Student: The target is a bacterial rubrerythrin diiron-binding domain-containing protein.

Target sequence: MIPRETDRVLIALAKIETGLSKVYEKLSAKPYFRTQVKTFWSELAREEMVHAQVFNEIRGKMVSAPSFQLSLDYDLEFLRDFVNKARELVRKVEPDVSEAEAYTLCAQIEGELDEASFIDHIQIQDDVLSRKLARVKADTRKHKMVLVNYARGVK

Starting minibinder: MSKEIEEEAESLTEKIIIAIATDDDDEYDKAFNEFLKFVKKNIKDSEDRKKALKLAVLMPFDGNEKRKKRKKELLEILEENQ

Modelled complex:
Amino acid sequence: MIPRETDRVLIALAKIETGLSKVYEKLSAKPYFRTQVKTFWSELAREEMVHAQVFNEIRGKMVSAPSFQLSLDYDLEFLRDFVNKARELVRKVEPDVSEAEAYTLCAQIEGELDEASFIDHIQIQDDVLSRKLARVKADTRKHKMVLVNYARGVK
Amino acid sequence: MSKEIEEEAESLTEKIIIAIATDDDDEYDKAFNEFLKFVKKNIKDSEDRKKALKLAVLMPFDGNEKRKKRKKELLEILEENQ
Repeated sequence: MIPRETDRVLIALAKIETGLSKVYEKLSAKPYFRTQVKTFWSELAREEMVHAQVFNEIRGKMVSAPSFQLSLDYDLEFLRDFVNKARELVRKVEPDVSEAEAYTLCAQIEGELDEASFIDHIQIQDDVLSRKLARVKADTRKHKMVLVNYARGVK
Repeated sequence: MSKEIEEEAESLTEKIIIAIATDDDDEYDKAFNEFLKFVKKNIKDSEDRKKALKLAVLMPFDGNEKRKKRKKELLEILEENQ
């Protein structure tokens, strides 16, 4: 029903987003951050879960709507490297990390995601999903810019 | 609906969820194919088959409450096709 390679790509994309959500959740739970900083991380965690659900919604369409058209042009191993990067980042924020270090580490991975432009490699013939994908791309760029600015401000 | 069908649906959807959570591609392929065979055997209506497949595909990334709701929906589909 779902082509195996296409489903593995969509799963990997969803795992990148849930991995980032876990990083931001852990940062939002650090008791030594100011409330405003913890709220910022919590908002990012929520946004990444919304992003993961976009990729999962595409998977749902593929099994339920036979006329649904999707084209993916991805290197699956490259995506899986990003899944691993997000998992490593969870470990890197497990110890007590400074606010500045957290912004720097997260800015790096969000910047790499923005630069990789994963969303540009998805072709979908569904207007609603296309708009949701455009939002994922815009949010990734926004997250990168905000984190870079915050890292500069607290150095 | 027989208890055996209900238990098999729970077992197969849990295998799918766990396989994705543990990055086990081979186990995911196996579990999905077993679920597909289960759906074809136990659900005669083609639109209901598509709904059942969609429910199982969505479960791995759901929170607990939404996952419970999808499992209930799957059992309702199975009962209606008995």

All structures and outcomes here are computed predictions, untested by experiment.

How does I20→H/D29→L/L58→M/F61→N compare with the starting design? Binder I20 packs on target I11, D29 pairs with target R4 and R8, L58 touches target N56, and F61 lies against target I11, A14, K15 and N56.

Tutor: It probably binds far worse, and no reliable pose emerges. Losing two hydrophobic contacts with I11 and two salt bridges could explain that, though no mutation can be singled out.

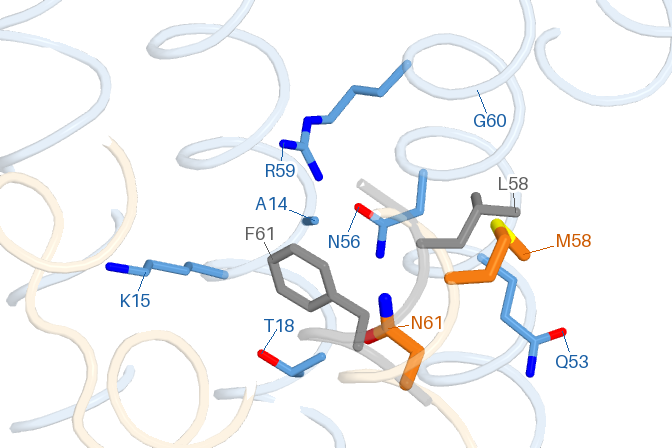
Binder F61→N/L58→M near target A14, K15 and N56, with old side chains gray, new ones orange and target residues blue. Dashes in these pictures mark polar contacts in a single prediction; a bond that most other predictions lack is treated as absent in the text.

Student: True or false: E7→K/L36→E costs binding. These residues, in the binder's first and second helices, have no steady target contact.

Tutor: False; it is predicted to gain binding and becomes the template, the base for further mutations. E36 hydrogen-bonds to the backbone of target M1, while K7 makes no lasting contact. The new bond may help, but neither mutation is tried alone.

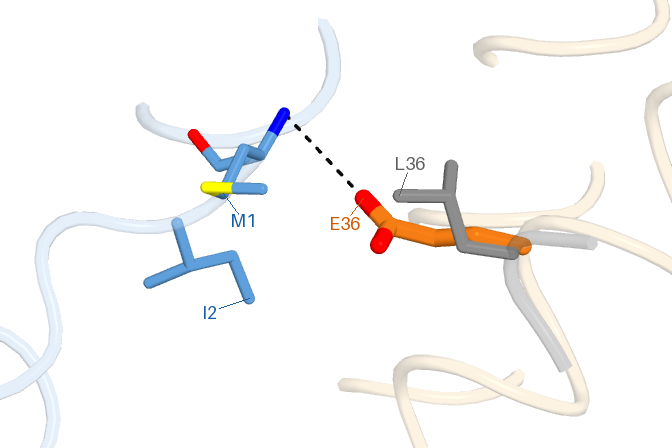
Binder L36→E beside target M1 and I2.

Student: Does D25→A/V57→I/F61→R/K66→P favour binding? Besides replacing F61, it changes binder D25, paired with target R8 and R80; V57, against target R59 and V63; and K66, grazing target Q53.

Tutor: It strongly disfavours predicted binding, leaving no dependable pose. Alanine cannot form salt bridges, arginine brings positive charge to an already basic surface, and proline may distort the binder's fourth helix.

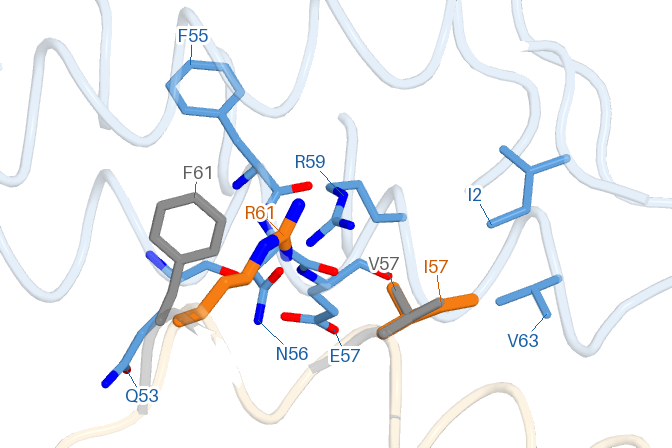
Binder F61→R/V57→I, overlaid on the earlier pose, near target N56, R59 and V63.

Student: Evaluate V57→I/K66→A, at two of those positions.

Tutor: It probably underperforms the template. I57 reaches target I2 and A66 touches nothing steadily, but binder E36 and L58 lose hydrogen bonds and K54 leaves target S64. The extra methyl may shift the third helix, although A66 could also contribute.

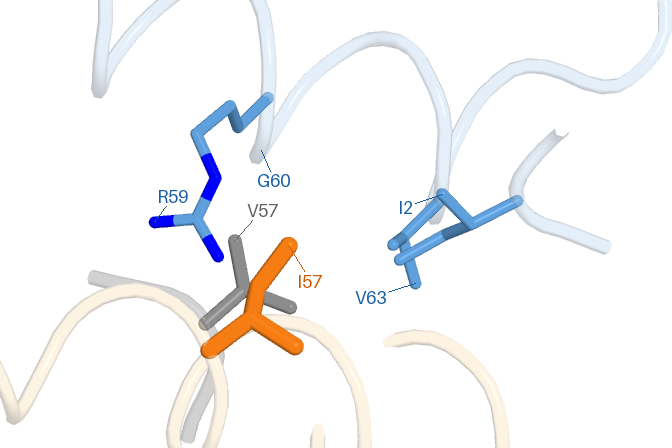
Binder V57→I among target I2, R59 and V63.

Student: True or false: E36→I/L53→F weakens binding. Binder E36 holds target M1, and third-helix L53 packs on target V63.

Tutor: True, the model expects a loss. Both new side chains pack on M1, and F53 keeps V63, but the hydrogen bond goes and binder F32 swaps target I2 for M1. Added hydrophobic contact apparently does not compensate.

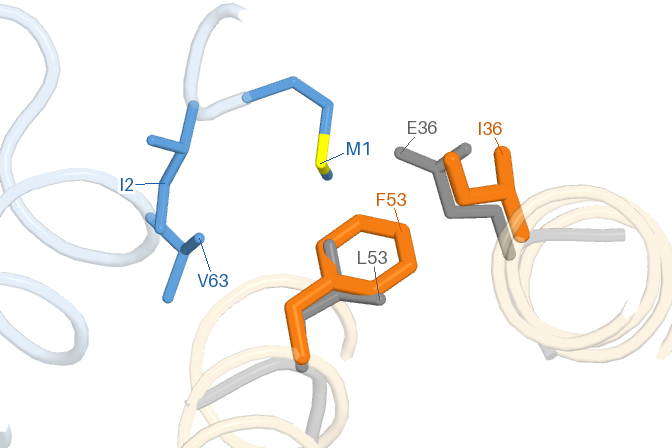
Binder L53→F/E36→I near target M1, I2 and V63.

Student: Comment on D29→W/F32→H in the binder's second helix, where D29 pairs with target R4 and R8 and F32 touches target I2.

Tutor: It disfavours binding in the prediction. W29 packs on target R4 and D7 but cannot balance the arginines' charge, while H32 has no steady partner. Either may matter, as may contacts lost at target M1, V63 and S64.

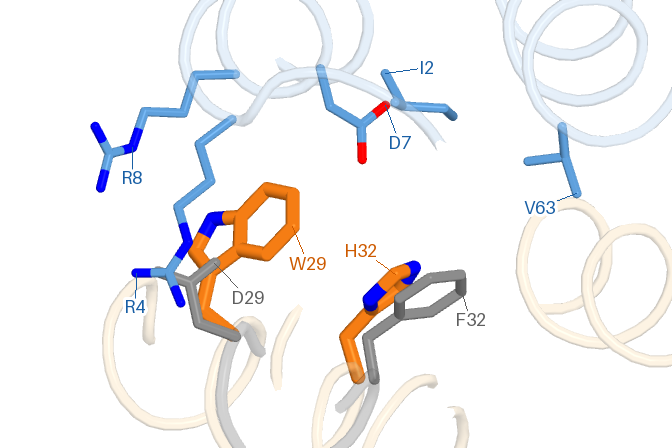
Binder D29→W/F32→H near target I2, R4, D7 and R8.

Student: How does I20→A/F32→V/E36→R/L58→V compare? These binder residues meet target I11, I2, M1 and N56, respectively.

Tutor: It probably falls far below the template. A20 keeps a backbone bond to target K15 but loses I11, and V32 and R36 lose their partners. V58 retains N56, so the other three are likelier causes.

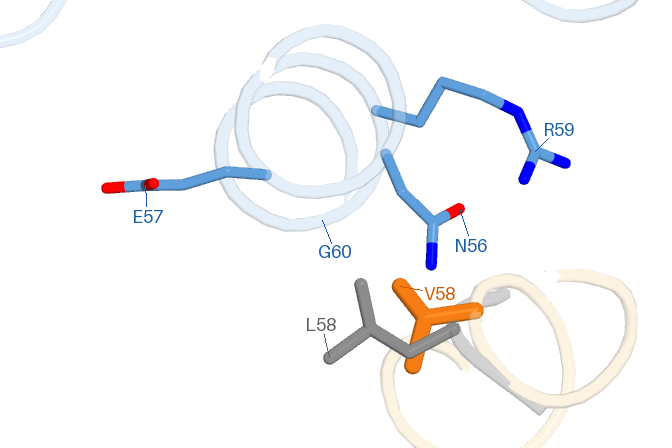
Binder L58→V beside target N56, R59 and G60.

Student: True or false: I20→V/Y28→R/L53→V/K54→W costs binding. Binder I20 and Y28 touch target I11, and Y28 hydrogen-bonds to target D7 and R59. Binder L53 and K54 cover target G60, V63 and S64.

Tutor: True; the predicted loss is large, with no convincing pose. The valines may pack less fully, R28 may repel nearby arginines, and tryptophan may crowd the target helix at G60.

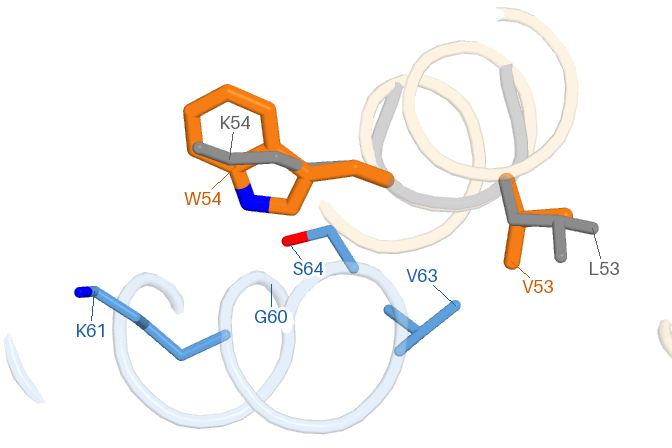
Binder K54→W/L53→V, overlaid on the earlier pose, near target G60, V63 and S64.

Student: Does D25→Y alone help? This second-helix aspartate bridges target R8 and R80.

Tutor: It lowers predicted binding. Tyrosine packs on target R8 and I11 but forfeits both salt bridges. Binder D26 picks up R8, while E36 loses its hydrogen bond. This single mutation suggests that charge serves position 25 better than aromatic bulk.

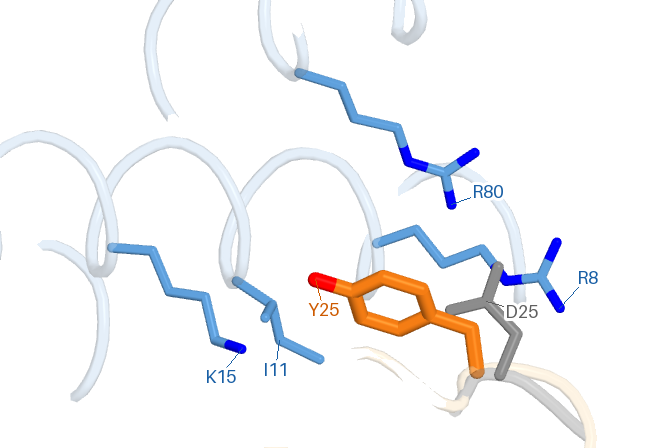
Binder D25→Y among target R8, I11 and R80.

Student: Evaluate D25→Y/V57→L, which also changes the binder valine against target R59 and V63.

Tutor: It probably binds far more weakly than the template, and its placement is uncertain. Since D25→Y alone costs less, leucine seems to add damage, perhaps by fitting poorly where valine sits close to the target backbone.

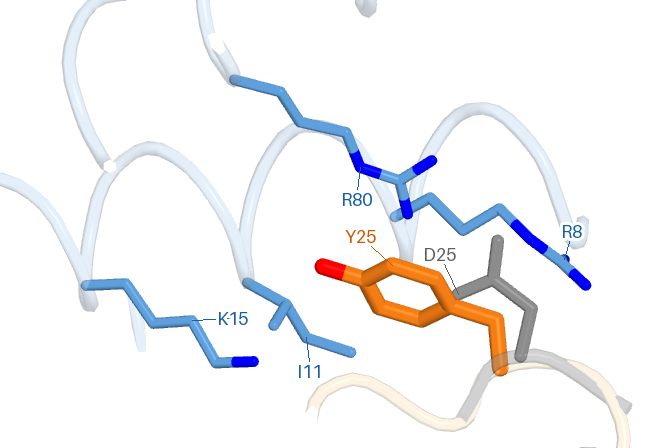
Binder D25→Y, overlaid on the earlier pose, near target R8, I11 and R80.

Student: True or false: D23→Q/D29→Y/E36→F/V57→I loses binding. Binder loop residue D23 pairs with target K15 and R87; the others meet target R4 and R8, M1, and R59 and V63.

Tutor: True, and heavily, by prediction. Q23 only brushes its neighbours, Y29 packs along R4 and R8 and hydrogen-bonds to target D7, and F36 rests on M1. I57 reaches target N56 as binder L58 loses it. Removing three acids facing a basic target is a plausible cause.

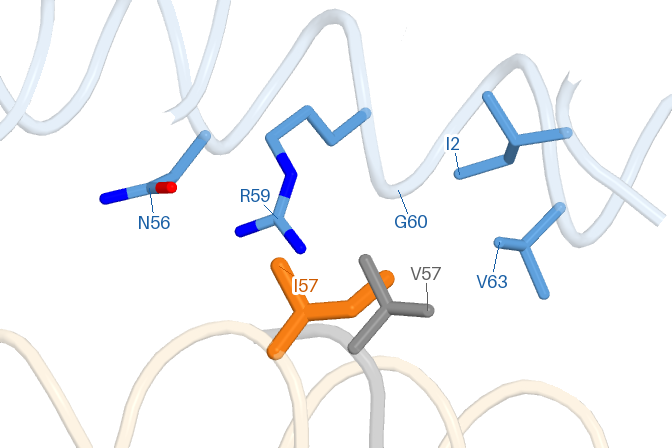
Binder V57→I near target N56, R59 and V63.

Student: Comment on I20→E/F61→V. These residues, from the binder's first and third helices, both pack on target I11.

Tutor: It sharply disfavours modelled binding. E20 keeps I11 and gains a salt bridge to target R59, but V61 retains only target N56, and binder Y28 loses I11. An added charge pair apparently cannot replace hydrophobic coverage here.

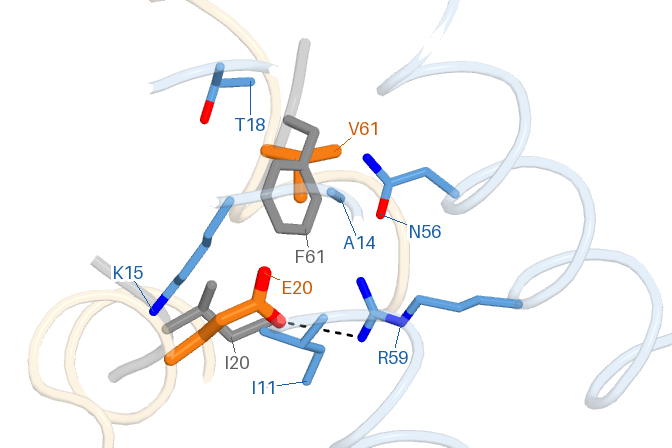
Binder F61→V/I20→E near target I11, A14, N56 and R59.

Student: How does L58→Q compare? This third-helix leucine packs on target N56 and bonds to it through its own backbone.

Tutor: It probably outperforms the template, and replaces it. Glutamine keeps those contacts, adds a hydrogen bond to the N56 backbone and packs on target G60. Its amide likely suits this polar spot better than leucine's hydrocarbon tip.

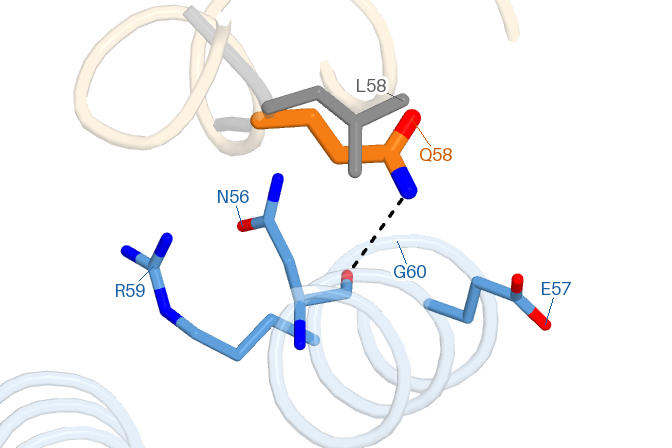
Binder L58→Q beside target N56 and G60.

Student: True or false: I20→K/K54→E/V57→I/F61→Y costs binding. Binder I20 and F61 share target I11, while K54 and V57 line the target helix from R59 to S64.

Tutor: True; predicted binding drops steeply, with no trustworthy pose. Lysine near target K15 and an added hydroxyl at the hydrophobic patch are suspects, but four simultaneous mutations leave the cause open.

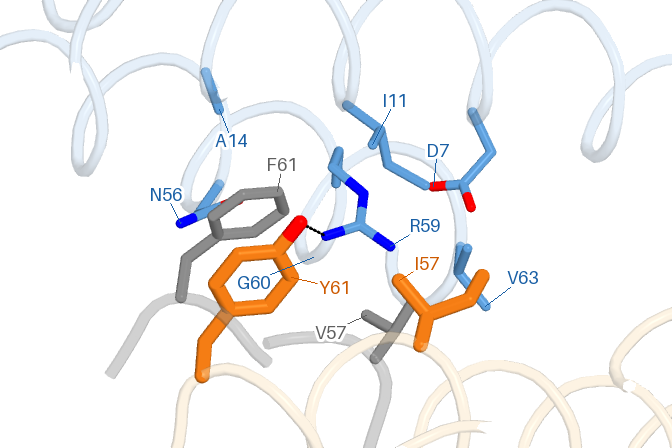
Binder F61→Y/V57→I, overlaid with target I11, A14, R59 and V63.

Student: Does E80→K favour or disfavour binding? This fourth-helix binder residue has no steady target contact.

Tutor: Neither, according to the model, so the template stays. Lysine also makes no contact, and is presumably too distant for the charge reversal to matter.

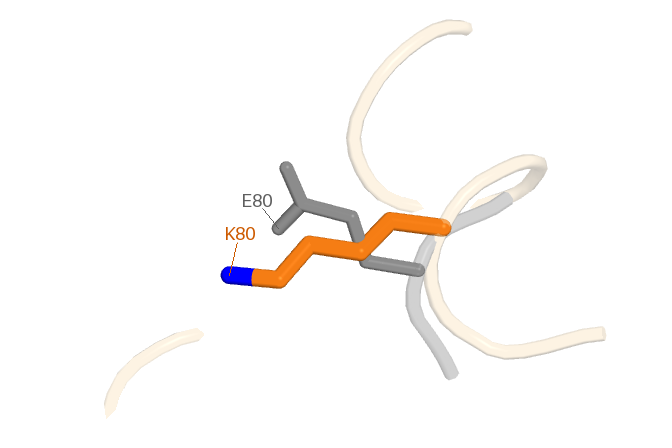
Binder E80→K, with no target residue close enough to draw.

Student: Evaluate Y28→T/N33→D/K50→R/K54→A. Binder Y28 meets target D7, I11 and R59, N33 has no steady partner, K50 touches target S64, and K54 touches target G60 and S64.

Tutor: It probably outperforms the template and is kept. D33 and binder E36 now both pair with target R4, and E36's hydrogen bond moves to target I2. R50 bonds to the S64 backbone and packs on target P66, while A54 nestles against G60, V63 and S64. T28 loses the tyrosine's contacts. Better charge pairing and closer helix packing may outweigh that, though the credit cannot be divided.

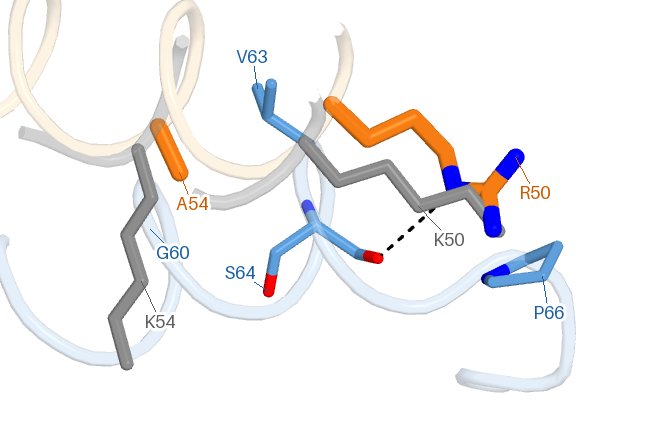
Binder K54→A/K50→R along target G60, V63, S64 and P66.

Student: Which design is best overall, and what does this target want?

Tutor: That last variant, carrying E7→K/Y28→T/N33→D/L36→E/K50→R/K54→A/L58→Q, is predicted to bind far better than the start, with a confidently modelled interface.

Final sequence: MSKEIEKEAESLTEKIIIAIATDDDDETDKAFDEFEKFVKKNIKDSEDRRKALALAVQMPFDGNEKRKKRKKELLEILEENQ

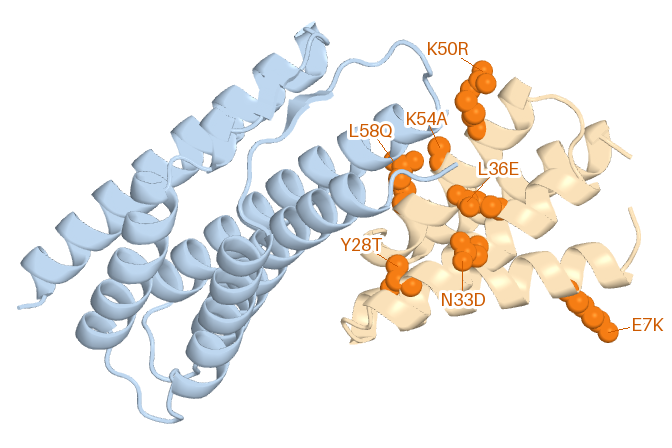
The final complex, with the target pale blue, the binder pale orange and side chains that differ from the start as orange spheres.

Tutor: The predictions favour hydrophobic contacts flanked by acids. Binder I20 and F61 cover target I11, and F32 meets target I2. Acids at binder positions 23, 25, 29, 33 and 36 face target R4, R8, K15, R80 and R87. Along the target helix from N56 to S64, the preferred binder has glutamine at 58, valine at 57, alanine at 54, leucine at 53 and arginine at 50.

They argue against trading those acids for aromatics, shrinking or charging positions 20 and 61, and enlarging V57, although most of that evidence comes from combined mutations.